The target is PTS sugar transporter subunit IIB from Bacillales.

Target sequence: MKIVLCCAAGMSTSLLVSKMETASKAQNKDYTIIAVPAEQVPLEIDSTDVLLLGPQVRYLLSKFKKLGEEKNVPVDVIGSIEYGTMNGAKVLAQAESLLNNQTGKGGEKK

Starting minibinder sequence: SAYRDNLREIYEFVLRLYRRGTRRLLLVAIDLAYLYTVAVSQRRSLPPDVRRLARRYARLIGRARRAGDIRGALRFAFRYFREALAR

The predicted pose of the binder on its target:
């Protein structure tokens, strides 16, 4: 699974990526997790399984959700608490939930 | 505790950004400290005094940040971490 984070400042996101990688390894998962600025999202989306937005770029949600629908990529915003505390395990779980809901087909209106 | 371990980790990362010292990295450090204090202030599982301290500094950092007062915002951020770690 390739998870792309779109955040306002790449350096603050590098700690979140590290925490997510730690959580991924603890689950014996080999996920690819990268952070990119908003202008690179269109270049990454074709190779992306899940796109998560940092809370500071929440205003881009409608734009990237439309792009994600065109590319079958689920898009969501990271919660302010999870982002501010760099809770990599919860952000990883959010990405997994988004992908499972999409790949689980339309029968799971939960 | 998991809270205190996370607090120390965020502080050390903020400090690392500060030590690199470019204007861009100082703004990132301020942003992270601000978001962290907001997050702690909203975590209902934490004691009220912990949340009140974070709320106070979220307000101080946020006001300094909106005013473009980089040094003031950093001073409040580091004061927060020092006070929070002392408890």

Every structure and binding outcome here is a computed prediction, not a measurement.

## Round 1: Leu25→Glu

The starting design is our first parent, the design to beat. Its Leu25, in helix 2, rests against the target's Met11. Should we expect Leu25→Glu to improve the binder?

Prediction: No, expect no meaningful change. Glutamate finds no steady partner, and binder Asn6 loses its packing against target Thr85. Leucine's contact seems dispensable, but with nothing gained, the parent stays.

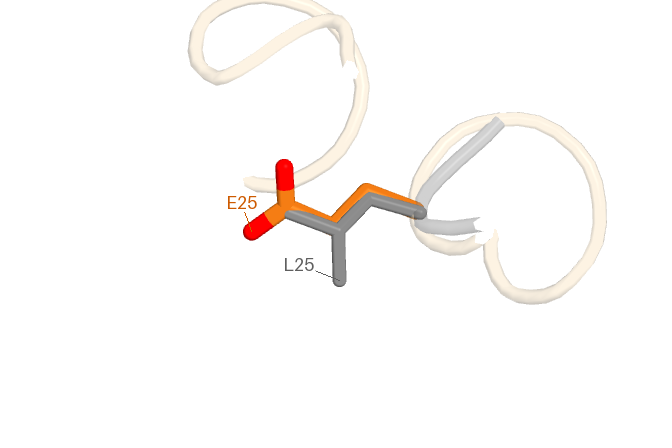
Leu25→Glu, with the parent laid onto the new pose, shows the old side chain in gray and the new in orange; target residues, blue elsewhere, are too distant to appear. In every panel, a dashed line is a polar contact in that particular model; the discussion ignores those that don't recur across predictions.

## Round 2: Phe13→Glu

In binder helix 1, Phe13 lies against the target's Met11 and Leu15. Does Phe13→Glu make the binder stick better?

Prediction: No, modelled binding stays roughly where it was, and the parent is kept. Glutamate keeps Leu15 but loses Met11, while binder Leu35, Ala39 and Arg43 also shed contacts. Its carbon stem may partly stand in for the ring, though the contacts don't explain why the losses cost so little.

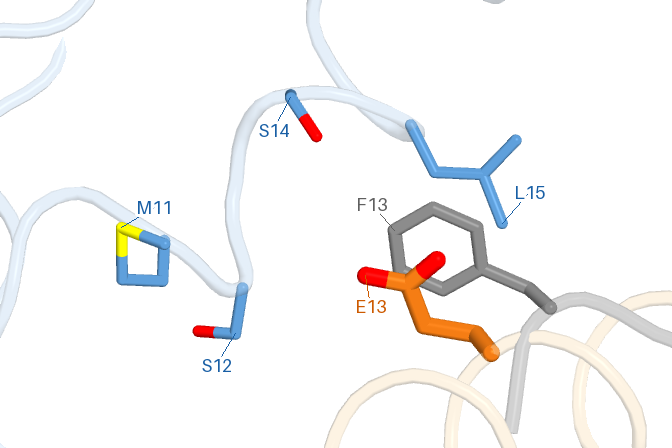
Phe13→Glu beside the target's Met11, Ser12, Ser14 and Leu15.

## Round 3: Ile10→Met

Ile10, also in binder helix 1, packs against Met86 in a target loop. Does Ile10→Met improve recognition of the target?

Prediction: No, recognition is expected to worsen. The variant has no reliable binding pose. Both side chains are hydrophobic, so isoleucine's compact, branched shape may be what matters.

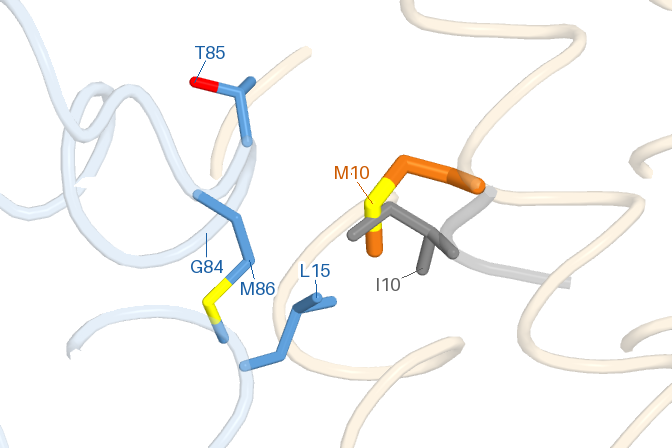
Ile10→Met near the target's Leu15, Thr85 and Met86.

## Round 4: Asp31→Thr and Tyr36→Leu

On binder helix 2, Asp31 hydrogen-bonds to the target's Gln56, and Tyr36 leans on the target's Thr85. With Asp31→Thr and Tyr36→Leu, does the variant bind more or less avidly than the parent?

Prediction: Less avidly, as modelled. Its placement is uncertain. Threonine may miss the hydrogen bond, or leucine may cover less surface than the ring, but the effects cannot be separated.

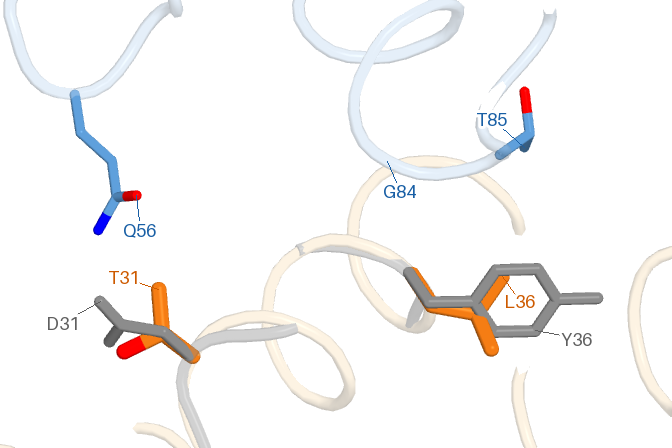
Asp31→Thr and Tyr36→Leu, laid onto the parent's pose, with target Gln56, Gly84 and Thr85.

## Round 5: Arg43→Asp

Arg43, in a binder loop, lies against the target's Ile81. Would you expect Arg43→Asp to destabilise the complex?

Prediction: Yes, the complex is likely destabilised. No dependable pose emerges. Arginine has a long carbon stem to offer isoleucine, whereas aspartate probably brings too little nonpolar surface and a poorly placed charge.

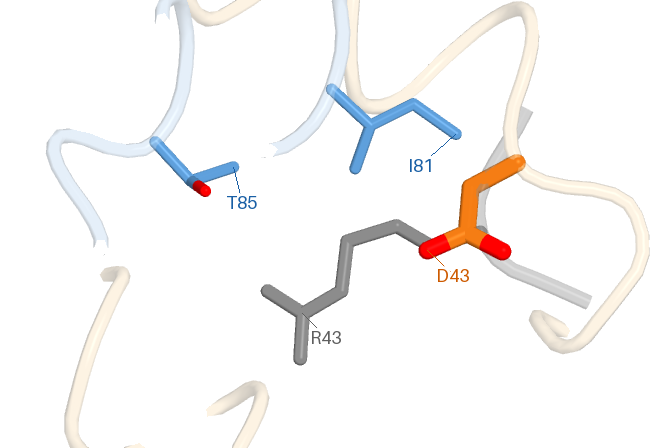
Arg43→Asp beside the target's Ile81 and Thr85.

## Round 6: Asp31→Asn

Asp31→Asn removes the charge from the binder's hydrogen-bond partner for target Gln56, while roughly keeping its shape. Is that harmful or helpful?

Prediction: Harmful, apparently. The new contacts are uncertain, but since size hardly changes, the charge or the carboxylate's strength as a hydrogen-bond acceptor probably counts.

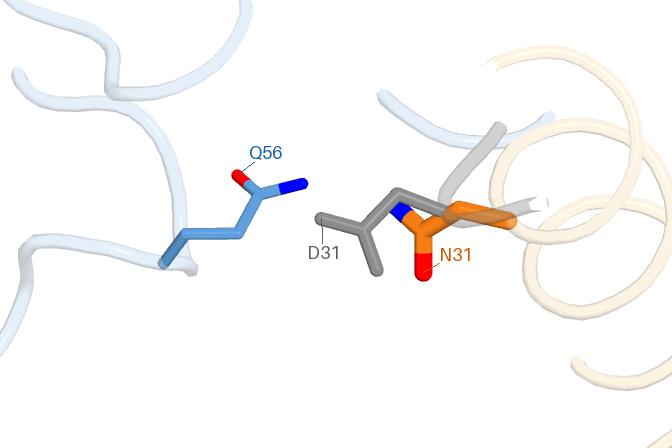
Asp31→Asn with the target's Gln56.

## Round 7: Ile10→Tyr and Leu35→Ala

Binder Ile10 touches target Met86, while Leu35, in binder helix 2, meets target Gln56 and Tyr83. If we introduce Ile10→Tyr and Leu35→Ala, should the binder improve?

Prediction: No, expect a steep decline. The binder cannot be placed with confidence. Tyrosine may crowd one site and alanine leave a gap at the other; either or both could be responsible.

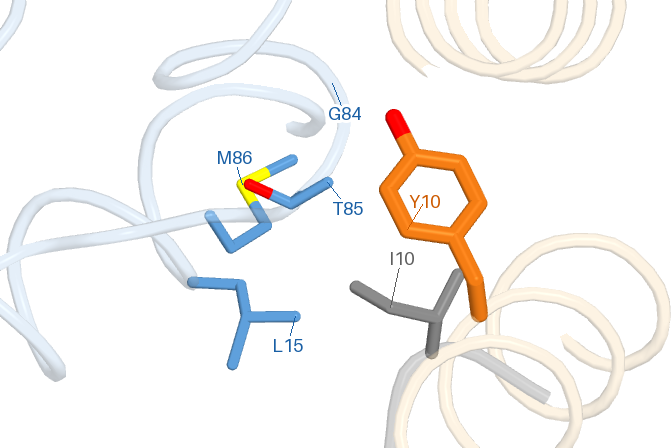
Ile10→Tyr near the target's Leu15, Thr85 and Met86.

## Round 8: Val28→Gly

Val28, in binder helix 2, sits against the target's Ser12. Does Val28→Gly make the binder stick better?

Prediction: No, computed binding is about the same, so the parent stays. Glycine makes no lasting contact, and binder Glu9 stops packing against target Lys19. Valine's bulk appears to contribute little.

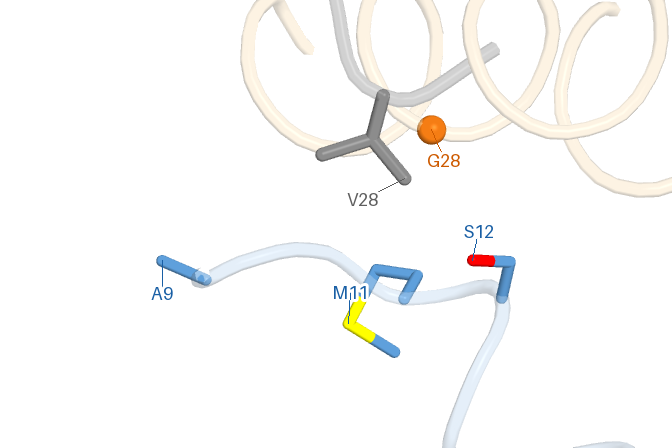
Val28→Gly with the target's Ala9, Met11 and Ser12.

## Round 9: Phe13→Ser

The parent's Phe13 ring covers target Met11 and Leu15. Does Phe13→Ser give better recognition?

Prediction: No, recognition is expected to worsen sharply. The pose is unresolved. Small, polar serine probably cannot reach Leu15 as both phenylalanine and glutamate do.

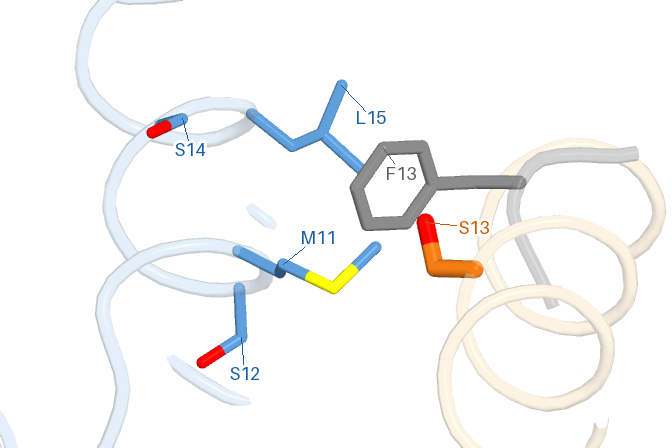
Phe13→Ser beside the target's Met11, Ser12, Ser14 and Leu15.

## Round 10: Asn6→Thr and Arg43→Val

Asn6, in binder helix 1, packs against target Thr85 and hydrogen-bonds to its backbone. Binder Arg43 touches target Ile81. Do Asn6→Thr and Arg43→Val make the design bind more or less avidly?

Prediction: Less avidly, as computed. There is no trustworthy pose to inspect. Both replacements are shorter and branch near the backbone, so either might fall short of its partner.

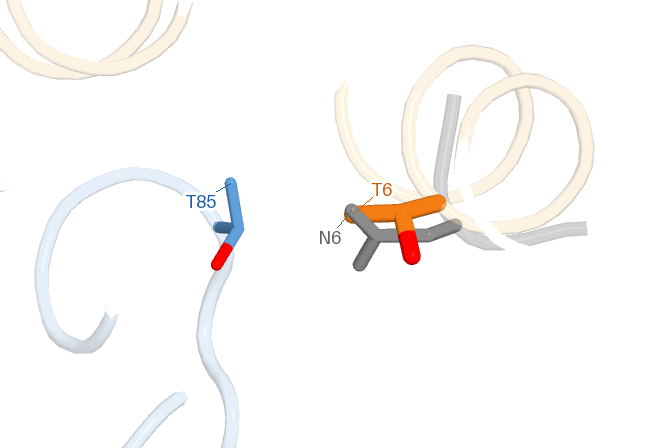
Asn6→Thr with the target's Thr85.

## Round 11: Arg43→Met

The parent still sets Arg43 against the target's Ile81. Would Arg43→Met destabilise the complex?

Prediction: No, the complex is likely stabilised, and this variant becomes the parent. Methionine keeps the Ile81 contact, although packing is lost between binder Asn6 and target Thr85, and between binder Val28 and target Ser12. A long, uncharged side chain plausibly suits isoleucine better than a charged one.

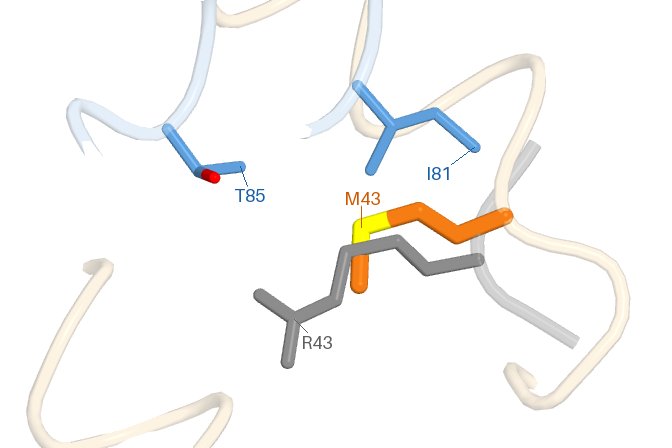
Arg43→Met beside the target's Ile81 and Thr85.

## Round 12: Ile10→Gln

In the new parent, Ile10 still rests on target Met86. Is Ile10→Gln harmful or helpful?

Prediction: Very harmful, apparently. No convincing pose is found. A polar amide is probably a poor partner for methionine, and glutamine also lacks isoleucine's compact shape.

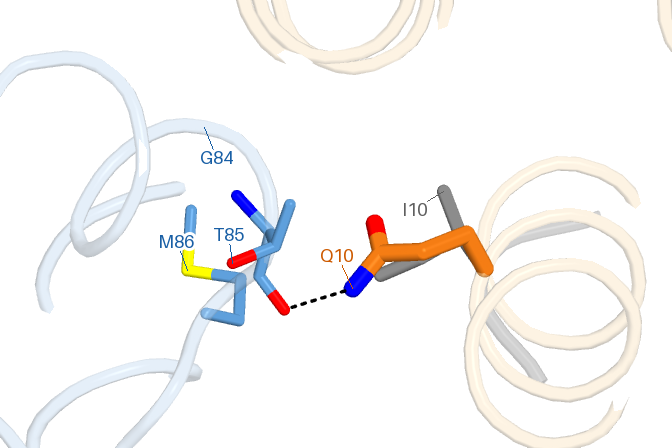
Ile10→Gln near the target's Gly84, Thr85 and Met86.

## Round 13: Phe13→Asp

This parent's Phe13 packs against target Leu15. Should we expect an improvement from Phe13→Asp?

Prediction: No, expect a large decline. The variant's position on the target is unclear. Aspartate carries the same charge as the glutamate tolerated in the earlier parent but is one carbon shorter, suggesting that reach matters more than charge alone.

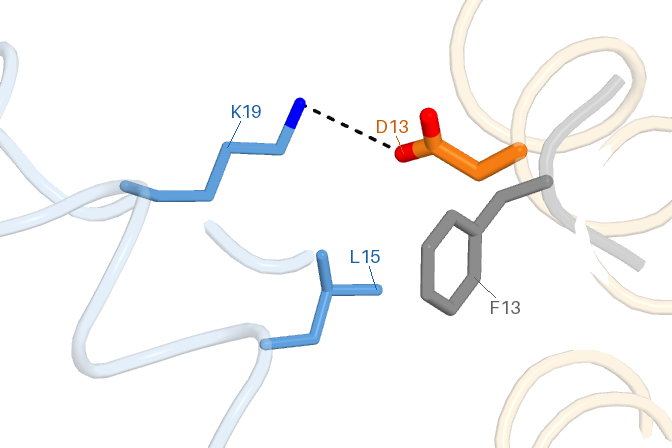
Phe13→Asp with the target's Leu15 and Lys19.

## Round 14: Ala39→Met

Ala39, in binder helix 2, nestles against the target's Ile81 and Gly84. Does Ala39→Met make the binder stick better?

Prediction: No, it makes modelled binding much worse. The pose becomes unreliable. Alanine facing glycine lets two helices approach closely, and methionine may wedge them apart.

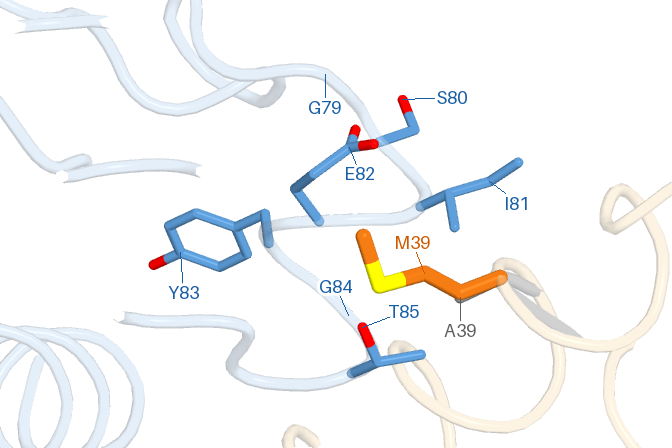
Ala39→Met, laid onto the parent's pose, with target residues Gly79 to Thr85.

## Round 15: Arg24→Met and Met43→Val

Arg24, in binder helix 2, only grazes target Met11, while binder Met43 lies on target Ile81. Do Arg24→Met and Met43→Val improve recognition?

Prediction: No, recognition is expected to worsen. The new Met24 also just brushes Met11, and Val43 still meets Ile81, so the contacts don't explain the decline. Valine may cover isoleucine less fully, but neither this round nor round 10 tests it alone.

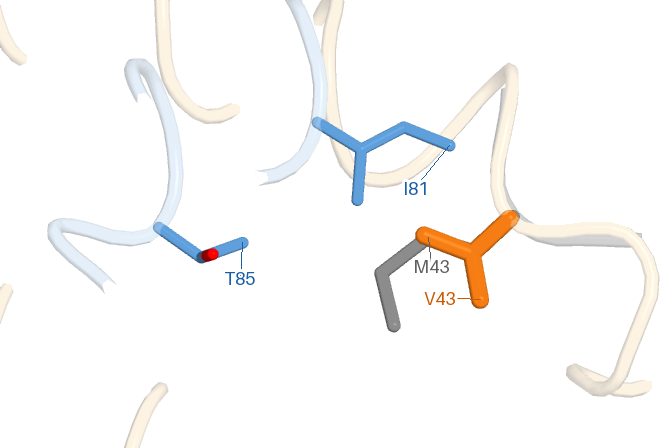
Met43→Val beside the target's Ile81 and Thr85.

## Round 16: Ala39→Ser

Ala39→Ser adds a hydroxyl to the binder methyl group facing target Ile81 and Gly84. Does this variant bind more or less avidly than the parent?

Prediction: Far less avidly, as modelled. Its contacts cannot be assigned reliably. The site may be too tight even for serine, or may bury the hydroxyl without a hydrogen-bond partner.

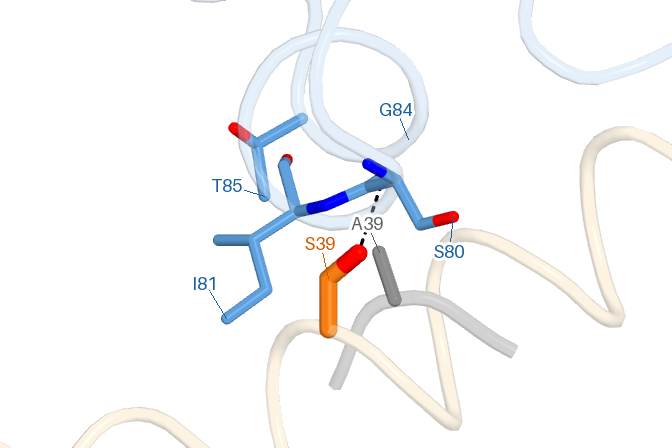
Ala39→Ser with the target's Ser80, Ile81, Gly84 and Thr85.

## Round 17: Leu35→Phe

Binder Leu35 presses against the target's Gln56 and Tyr83. Would you expect Leu35→Phe to destabilise the complex?

Prediction: No, the complex is likely stabilised, and Phe35 joins Met43 in the parent. The ring keeps both partners. Its broad, flat face probably fills the space beside the target's amide and aromatic ring better than leucine does.

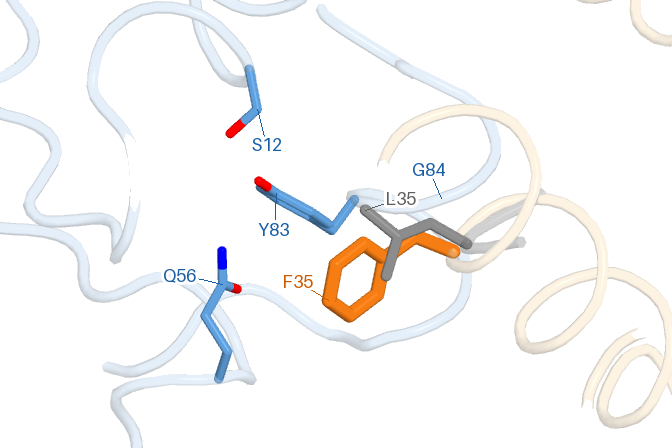
Leu35→Phe among the target's Ser12, Gln56, Tyr83 and Gly84.

## Round 18: Phe13→Leu and Ala39→Phe

Binder Phe13 touches target Leu15, and binder Ala39 faces target Ile81 and Gly84. Is combining Phe13→Leu with Ala39→Phe harmful or helpful?

Prediction: Very harmful, apparently. No clear pose survives. Crowding at position 39 would fit rounds 14 and 16, though losing the ring at position 13 may contribute too.

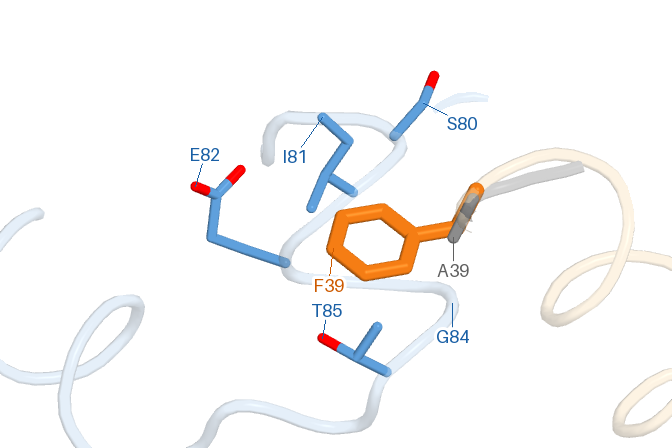
Ala39→Phe, laid onto the parent's pose, near target Ser80, Ile81, Gly84 and Thr85.

## Round 19: Val28→Ala and Leu32→Ala

In the parent's helix 2, Val28 contacts target Met11 and Ser12, and Leu32 contacts target Met86. If we introduce Val28→Ala and Leu32→Ala, should the binder improve?

Prediction: Yes, improvement is expected, and both mutations are kept. Ala28 retains both partners, while Ala32 only skims Met86. In binder helix 1, Glu9 gains packing against target Lys19, and Phe13 against target Ser12. Smaller side chains may let that helix settle more snugly, but neither mutation can be credited alone.

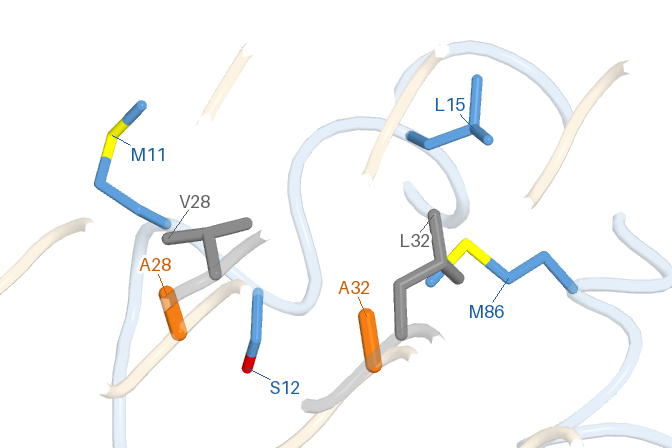
Val28→Ala and Leu32→Ala with the target's Met11, Ser12, Leu15 and Met86.

## What this target wants

The best design overall comes from round 19. It carries Val28→Ala, Leu32→Ala, Leu35→Phe and Arg43→Met, has a confidently modelled interface, and is predicted to bind far better than the start.

Final sequence: SAYRDNLREIYEFVLRLYRRGTRRLLLAAIDAAYFYTVAVSQMRSLPPDVRRLARRYARLIGRARRAGDIRGALRFAFRYFREALAR

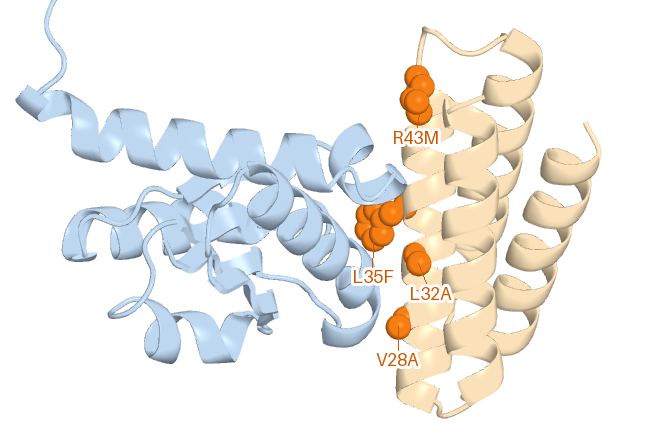
The final complex, with the target pale blue, the binder pale orange and the side chains that differ from the start as orange spheres.

The predictions favor a close, largely hydrophobic fit along the target's stretch from Ile81 to Met86. On the binder, that means branched Ile10 against target Met86, tiny Ala39 against target Ile81 and Gly84, and long, uncharged Met43 on that same isoleucine. Aromatic Phe35 suits the target's Pro55, Gln56 and Tyr83. Binder position 13 appears to need enough reach to meet target Leu15, and alanines at 28 and 32 are favored as a pair.

Around this core, binder Asn6 hydrogen-bonds to the backbone of target Thr85, binder Tyr36 rests on that threonine, and binder Glu9 forms a salt bridge with target Lys19, though none is tested alone. Aspartate is preferred to asparagine at binder position 31 in the starting design, even though its hydrogen bond is not among the final contacts.

Binder position 25 looks forgiving. The predictions argue against short polar residues at 13, aspartate at 43, replacing Ile10 with a longer, flexible side chain, and anything larger than alanine at 39.